# Fitting a nanobody to an ABM domain

The target is a protein containing an ABM (antibiotic biosynthesis monooxygenase) domain.

Target sequence: MTFANVGTLGVKPGHRDEVVAILTRRSTDLDGAGCLSYEVGVSDEHPDTVFVSELWVSAEAHQSSLQLASVQSAIKEAMPLLSGEMGGNRFEVVGSPLRN

Starting nanobody: QWQLVESGGGLVQAGGSLRLSCTASGRTSVFSLNGWYRQTAGNEREWVAFILGPNVIIYADSVKGRFTISRDNAKNTVYLQMNSLKPEDTAVYYCARYEGGFNNILGKSYWGQGTPVTVSS

The two are predicted to dock like this:
Amino acid sequence: MTFANVGTLGVKPGHRDEVVAILTRRSTDLDGAGCLSYEVGVSDEHPDTVFVSELWVSAEAHQSSLQLASVQSAIKEAMPLLSGEMGGNRFEVVGSPLRN
Amino acid sequence: QWQLVESGGGLVQAGGSLRLSCTASGRTSVFSLNGWYRQTAGNEREWVAFILGPNVIIYADSVKGRFTISRDNAKNTVYLQMNSLKPEDTAVYYCARYEGGFNNILGKSYWGQGTPVTVSS
């Protein structure tokens, strides 16, 4: 079942652009790991927050992707820039008006 | 109704060991994201170690090889085993646990009240 992970990462003041740069780094590993989309967003109303929206072929694919060296490296590089606040929701996708 | 209960800190000589504990007392569900931060006076909080999902562990470079994070889901507890302690490790250590939940852009993390650790020369 298609799996979604939609969340927020709090960043230390002044570091939002750096975190965005780390998370938007081009990666061929995610496609091969079953990542269907990975969107990183910002909002002027939330200057210390980075938004992430992910779709995966399954919850298992998402969990397994955490074992990828590229994923672990990005997380480790980002962690010193984060405030430690995190949030979000995970859910199974039950349909889409744009996909079969 | 539930709370994070930290323990295990104190004063130790350089080269010594301490084990920190963080228990979600009164809560039956476990957390999938757990970690430790530390903070010295006048400085920003520094990330130390995280467990991501069931089996992914990452460490800050300054503690890698000396600190070990682990968890016991039956006790809803996360541990930080700190070996080969240095004076530079002196800080207040904070347990951070992530509550997955409903869609909310403000996010939810839970923090322990802080555990002082002092490493003397």

The site takes in the target's helical surface from Glu60 to Pro80, a loop from Leu82 to Glu85 and a strand from Met86 to Arg90, along with Phe3, Asn5, Lys12 and Pro13. The binder meets it with its framework as well as its variable loops, the CDRs.

All structures and outcomes here come from a model, with nothing measured at the bench. Each step makes its replacements in the binder and is compared with the best design so far.

## Step 1: Asn103→Arg + Ile105→Val

In CDR3, Asn103 rests against target Asn89, while Ile105 has no stable contact. Computed binding is about unchanged, and the pair is dropped. Arg103 lies against target Ala59 and Val105 grazes target His62, perhaps an even trade of contacts.

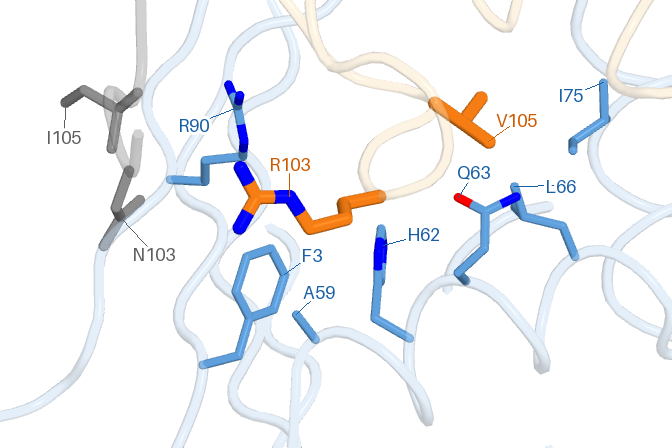
Asn103→Arg + Ile105→Val, with old side chains in gray, new ones in orange and target residues, including Ala59 and His62, in blue. The close-ups each come from a single predicted structure, whose polar contacts are dashed; the discussion ignores those that don't recur across predictions.

## Step 2: Lys108→Asn

Lys108 in CDR3 just brushes target Met86. The variant ranks about the same and is set aside. Asn108 skims target Met86 to Gly88 in a shifted pose. Binder Asn104 gains a hydrogen bond to target Asn5 and binder Ile58 meets target Lys76, possibly offsetting the loss of binder Asp61's salt bridge to that lysine.

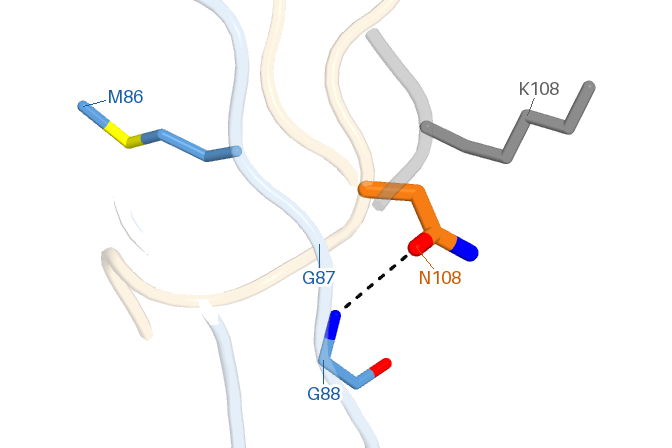
Lys108→Asn beside target Met86, Gly87 and Gly88.

## Step 3: Gly101→Gln

Gly101 in CDR3 has no lasting target contact. Glutamine is predicted to be harmless but is not kept. It finds no partner either, which may explain the tie, although binder Glu44 now leans on target Lys12.

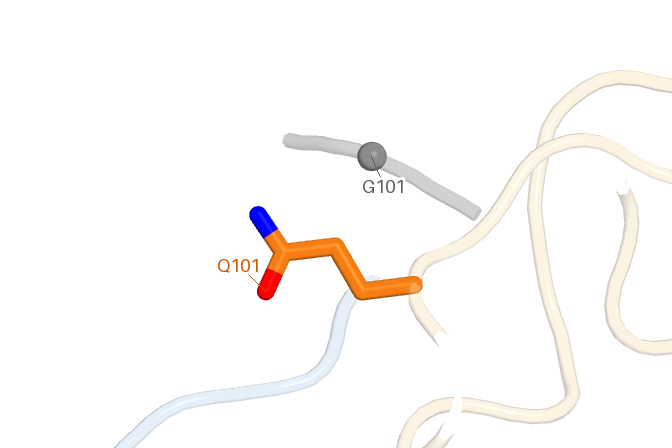
Gly101→Gln, with no target residue near enough to draw.

## Step 4: Gly100→Ala + Gly101→Ser

Neither CDR3 glycine steadily touches the target. Predicted affinity stays level, so the starting design stands. The new residues also make no stable contact, suggesting that these small additions neither reach the surface nor disturb the loop much.

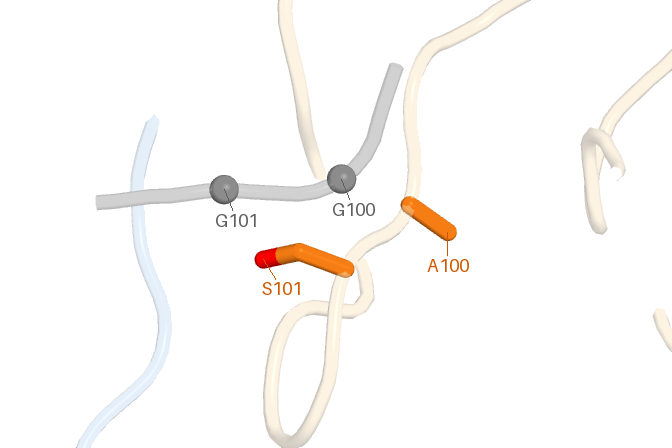
Gly100→Ala + Gly101→Ser, with no target residue in drawing range.

## Step 5: Phe102→Ser

Phe102 in CDR3 lacks a regular target partner. Removing its ring leaves the ranking about the same, and serine is not adopted. Ser102 is equally unengaged, while binder Glu44 again settles against target Lys12. The ring seems to contribute little.

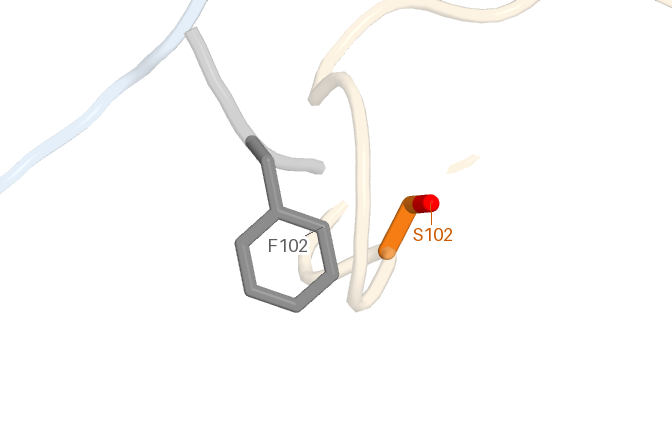
Phe102→Ser, with no target residue close enough to show.

## Step 6: Ser109→Phe

Ser109 in CDR3 lightly touches target Gly84, Glu85 and Met86. Computed binding goes down sharply, and the replacement is discarded. No reliable pose emerges, so there are no new contacts to read. A large ring may not fit where the target's loop turns into a strand.

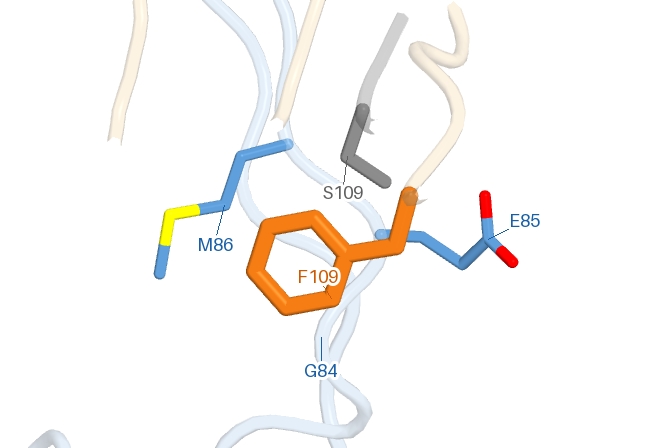
Ser109→Phe near target Gly84, Glu85 and Met86.

## Step 7: Pro54→Tyr + Ile58→Trp

In CDR2, Pro54 sits against target Gln63 and Ile58 against target Met79. The pair ranks worse and is dropped. Tyr54 has no stable partner, while Trp58 covers target Gln72, Ile75 and Lys76.

The pose moves. Binder Ile105 and Leu106 gain hydrophobic contacts, but binder Leu52 and Val56 leave target Ile75 and Leu66, and the salt bridge to target Lys76 breaks. Added bulk may displace CDR2, though neither replacement can be blamed alone.

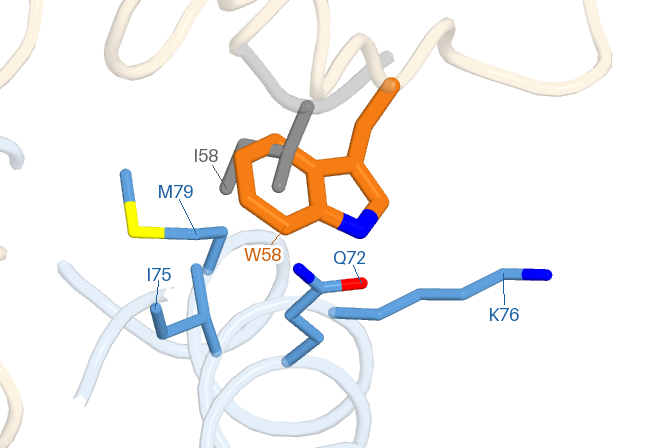
Ile58→Trp among target Gln72, Ile75, Lys76 and Met79.

## Step 8: Val56→Tyr + Phe102→Arg

Val56 in CDR2 contacts target Leu66, and Phe102 has no settled contact. Predicted affinity hardly moves, and neither replacement is retained. Tyr56 lies on target Gln72 and hydrogen-bonds to its backbone, while Arg102 grazes target Arg90. The polar gain may merely repay the lost hydrophobic contact.

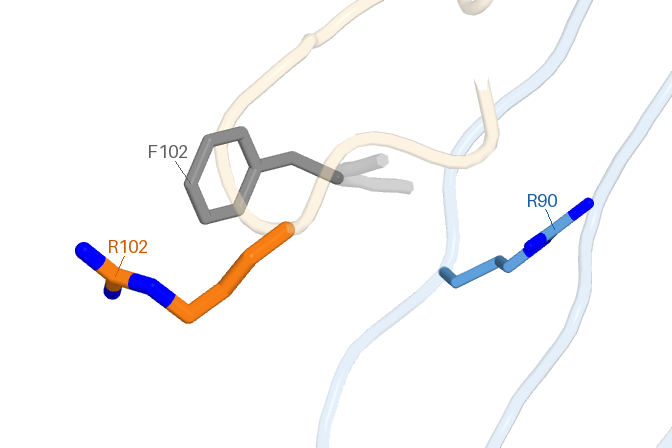
Phe102→Arg near target Arg90.

## Step 9: Phe102→Tyr + Ser109→Thr

Phe102 is unengaged, and Ser109 only brushes target Gly84 to Met86. This pair ranks better and becomes the best design so far.

Tyr102 still has no partner. Thr109 nestles against target Gly84 and hydrogen-bonds to the backbone of target Gly84 and Met86, with its own backbone also bonding to that of Met86. Binder Glu44 and Trp111 gain packing against target Lys12 and Glu85, respectively. Threonine's branching may hold the hydroxyl in place and favor an extended backbone. The contacts point to position 109, but this step does not separate the two replacements.

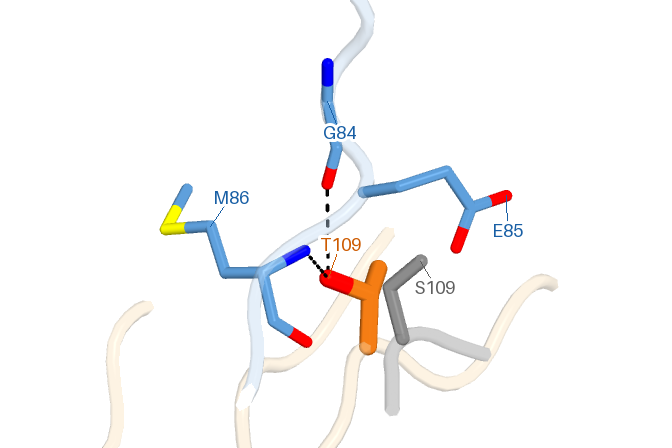
Ser109→Thr beside target Gly84, Glu85 and Met86.

## Step 10: Gly100→Tyr

Gly100 now just reaches target Arg90. With tyrosine, computed binding goes up, and the replacement is carried forward. Tyr100 lies against that arginine, although binder Thr109 loses its packing on target Gly84. An aromatic ring offers a broad surface to arginine's long chain and flat charged end, a likely source of the gain.

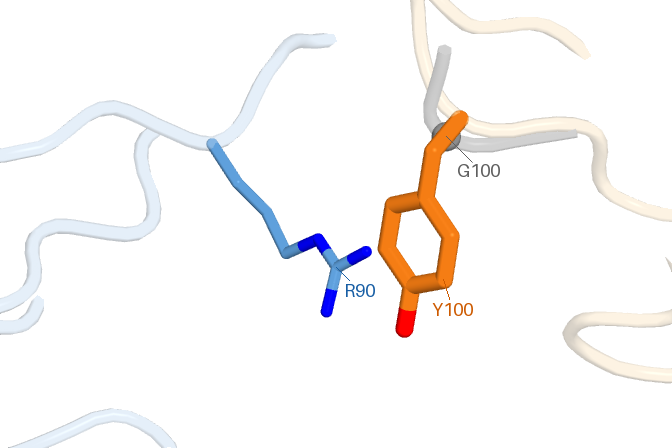
Gly100→Tyr next to target Arg90.

## Step 11: Leu52→Arg + Tyr98→Val

Leu52 in CDR2 lightly contacts target Leu66 and Ile75, and Tyr98 in CDR3 rests on target Met86 and Gly87. Predicted affinity is far lower, so both are rejected.

Arg52 meets target Leu66 but brings its positive charge near target Arg90. Val98 keeps target Met86 and loses Gly87, while binder Phe50 gains target Ile75. Charge repulsion, the missing ring or both could be responsible.

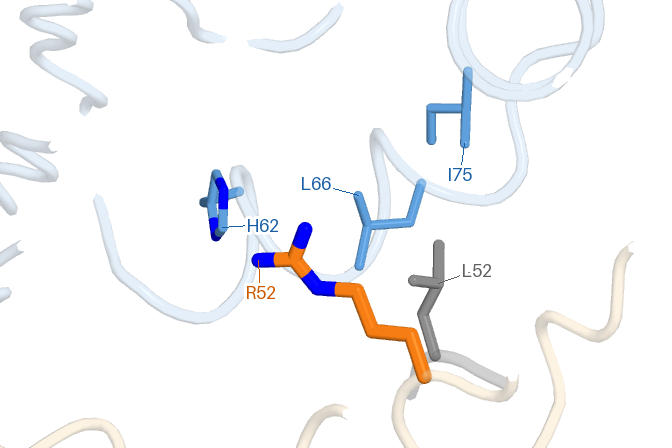
Leu52→Arg among target His62, Leu66 and Ile75.

## Step 12: Thr109→Arg

Thr109 hydrogen-bonds to the target backbone at Gly84 and Met86. Arginine is predicted to be very harmful, and threonine stays. The model cannot place this variant with confidence. Arginine lacks the hydroxyl and is probably too long to sit so near the target's backbone.

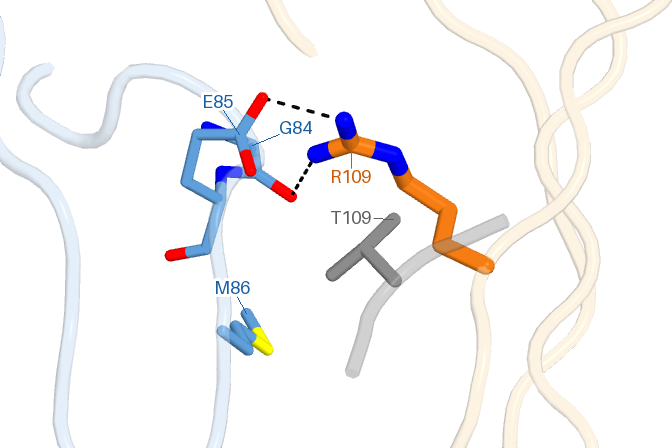
Thr109→Arg near target Gly84, Glu85 and Met86.

## Step 13: Asn55→Gly

Asn55 in CDR2 has a glancing contact with target Gln67. The result is a near tie in ranking, so asparagine remains. Gly55 has no steady partner. Binder Tyr37 gains contacts with target Ser83 and Gly84, and binder Trp47 with target Lys76, while binder Ile58 leaves target Ile75 and Lys76. These changes may cancel out.

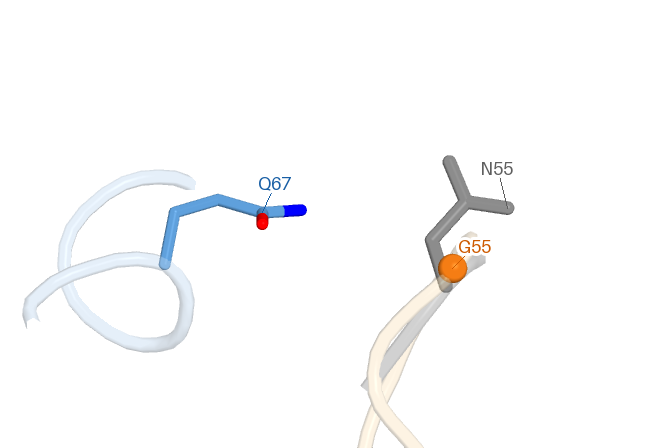
Asn55→Gly beside target Gln67.

## Step 14: Leu33→Trp

Leu33 in CDR1 presses on target Met86. Computed binding holds steady, and tryptophan is not kept. Trp33 touches the same methionine, and binder Thr109 regains its packing on target Gly84. Leucine apparently supplies enough hydrophobic surface already.

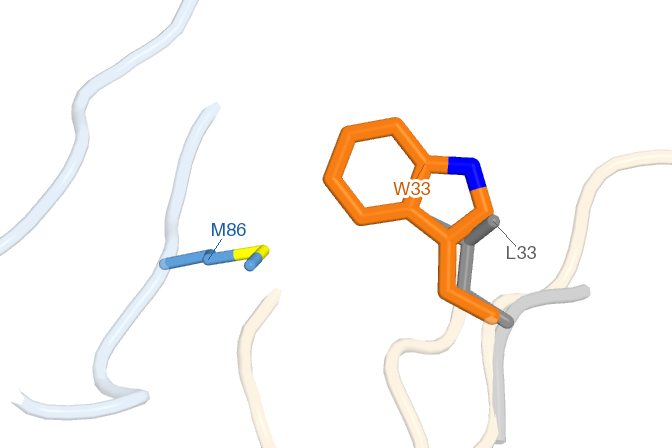
Leu33→Trp against target Met86.

## Step 15: Leu106→Asp + Thr109→Tyr

Leu106 in CDR3 skims target Gly88 and Asn89, while Thr109 bonds to the backbone of target Gly84 and Met86. The pair ranks far worse and is discarded. Its pose is too uncertain to interpret. A bulky residue at 109 fits the earlier losses there, but the new charge at 106 could also contribute.

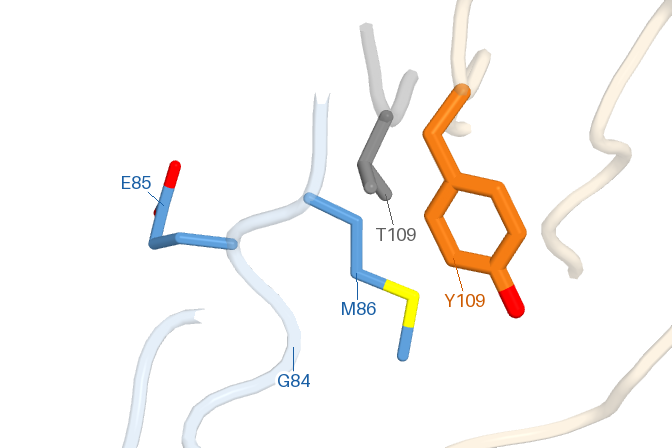
Thr109→Tyr near target Gly84, Glu85 and Met86.

## Step 16: Gly53→Asn

Gly53 in CDR2 grazes target Gln63. Asparagine is predicted to be neutral and is left behind. It brushes target Gln63, Leu66 and Gln67, while binder Ile58 loses target Lys76. Such light contacts probably add little.

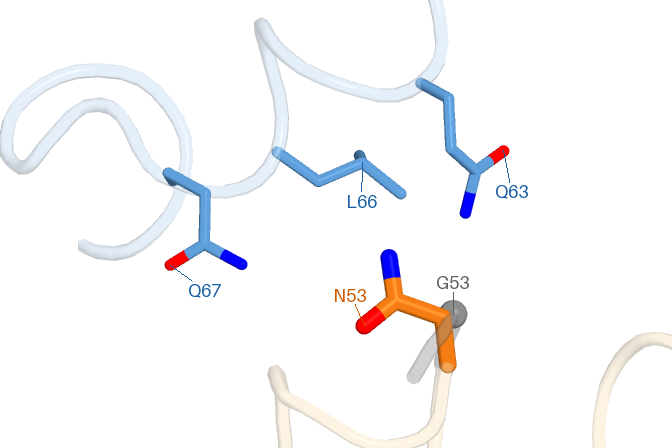
Gly53→Asn beside target Gln63, Leu66 and Gln67.

## Step 17: Thr109→Ile

Thr109, bonded to the backbone of target Gly84 and Met86, gives way to a similarly branched residue with no hydroxyl. Predicted affinity is much lower, so threonine is retained.

Ile109 rests on target Met86 without any of the hydrogen bonds. Binder Trp111 loses its hold on target Glu85, and binder Ile58 trades target Ile75 for Met79. Branching alone appears insufficient: the position seems to need a small side chain that can hydrogen-bond.

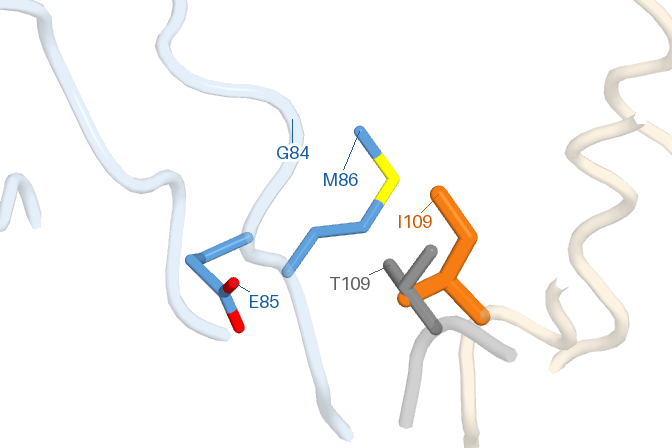
Thr109→Ile beside target Gly84, Glu85 and Met86.

## Step 18: Pro54→Arg

Pro54 now makes only faint contact with target Gln63. Arginine is predicted to be helpful and joins the best design so far.

Arg54 forms a salt bridge with target Glu60, lies against target Gln63 and hydrogen-bonds to it through its own backbone. Arginine brings both a complementary charge and the backbone NH that proline lacks, which plausibly explains the gain. Binder Tyr37, Trp47 and Ile58 rearrange their contacts as in step 13, where that brought no net benefit.

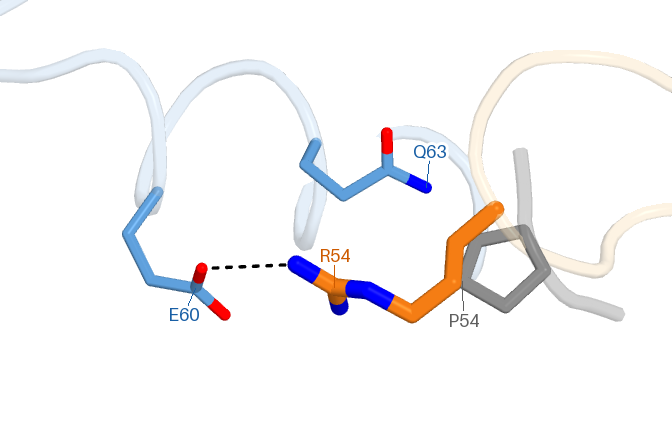
Pro54→Arg with target Glu60 and Gln63.

## Step 19: Gly53→Thr

Gly53 lightly touches target Gln63 and Leu66. Computed binding goes down steeply, and glycine stays. Thr53 presses on both residues, and binder Ile58 regains target Ile75. However, binder Arg54 loses its salt bridge and backbone hydrogen bond, and binder Asn55 loses a hydrogen bond to target Gln67. A branched side chain may push this turn out of position, whereas asparagine was tolerated before Arg54 was present.

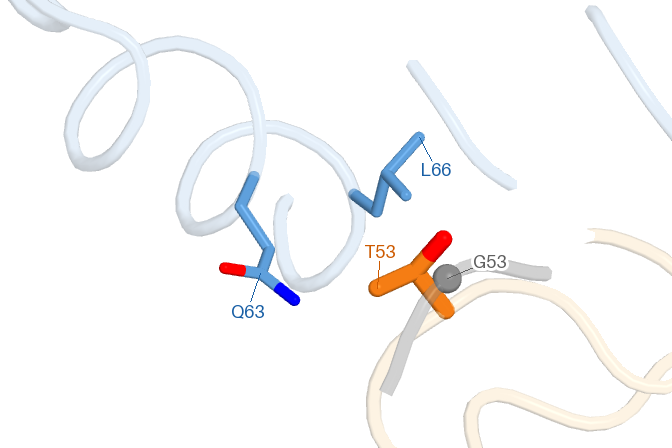
Gly53→Thr beside target Gln63 and Leu66.

## What this target wants from a binder

The best design overall comes from step 18. It carries Pro54→Arg + Gly100→Tyr + Phe102→Tyr + Ser109→Thr, ranks far better than the start and has a confidently predicted interface.

Final nanobody: QWQLVESGGGLVQAGGSLRLSCTASGRTSVFSLNGWYRQTAGNEREWVAFILGRNVIIYADSVKGRFTISRDNAKNTVYLQMNSLKPEDTAVYYCARYEYGYNNILGKTYWGQGTPVTVSS

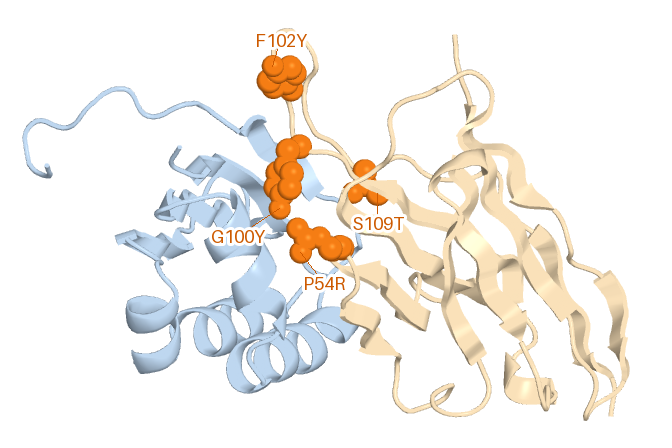
The final complex, with the target in pale blue, the binder in pale orange and the side chains that differ from the start as orange spheres.

The predictions favor a CDR3 that pairs with the target's backbone from Gly84 to Arg90, through binder Tyr98, Gly101, Gly107 and Thr109. Position 109 does best with a small hydroxyl-bearing side chain. At 100 they favor tyrosine, which in the final model lies against target Phe3, Asn5 and Arg90. At 54 they favor arginine facing target Glu60, with glycine beside it at 53.

Hydrophobic and aromatic side chains fill out the modelled interface: binder Leu33 and Tyr98 on target Met86, binder Trp47 and Phe50 on target Met79, and binder Leu52 and Val56 on target Ile75 and Leu66. The framework also holds the target's Ser83 to Glu85 through Tyr37 and Trp111, its Lys12 through Glu44 and Arg45, and its Lys76 through Asp61, though no framework position was varied.

The predictions argue against large or purely hydrophobic residues at binder position 109 and against threonine at 53. Less certainly, because these came in pairs, they disfavor arginine at 52 with valine at 98, and large rings at 54 and 58. Side-chain changes tried at 101 to 103, 105 and 108 show little effect of their own. On this target, extra packing is not expected to pay when it costs established hydrogen bonds or salt bridges.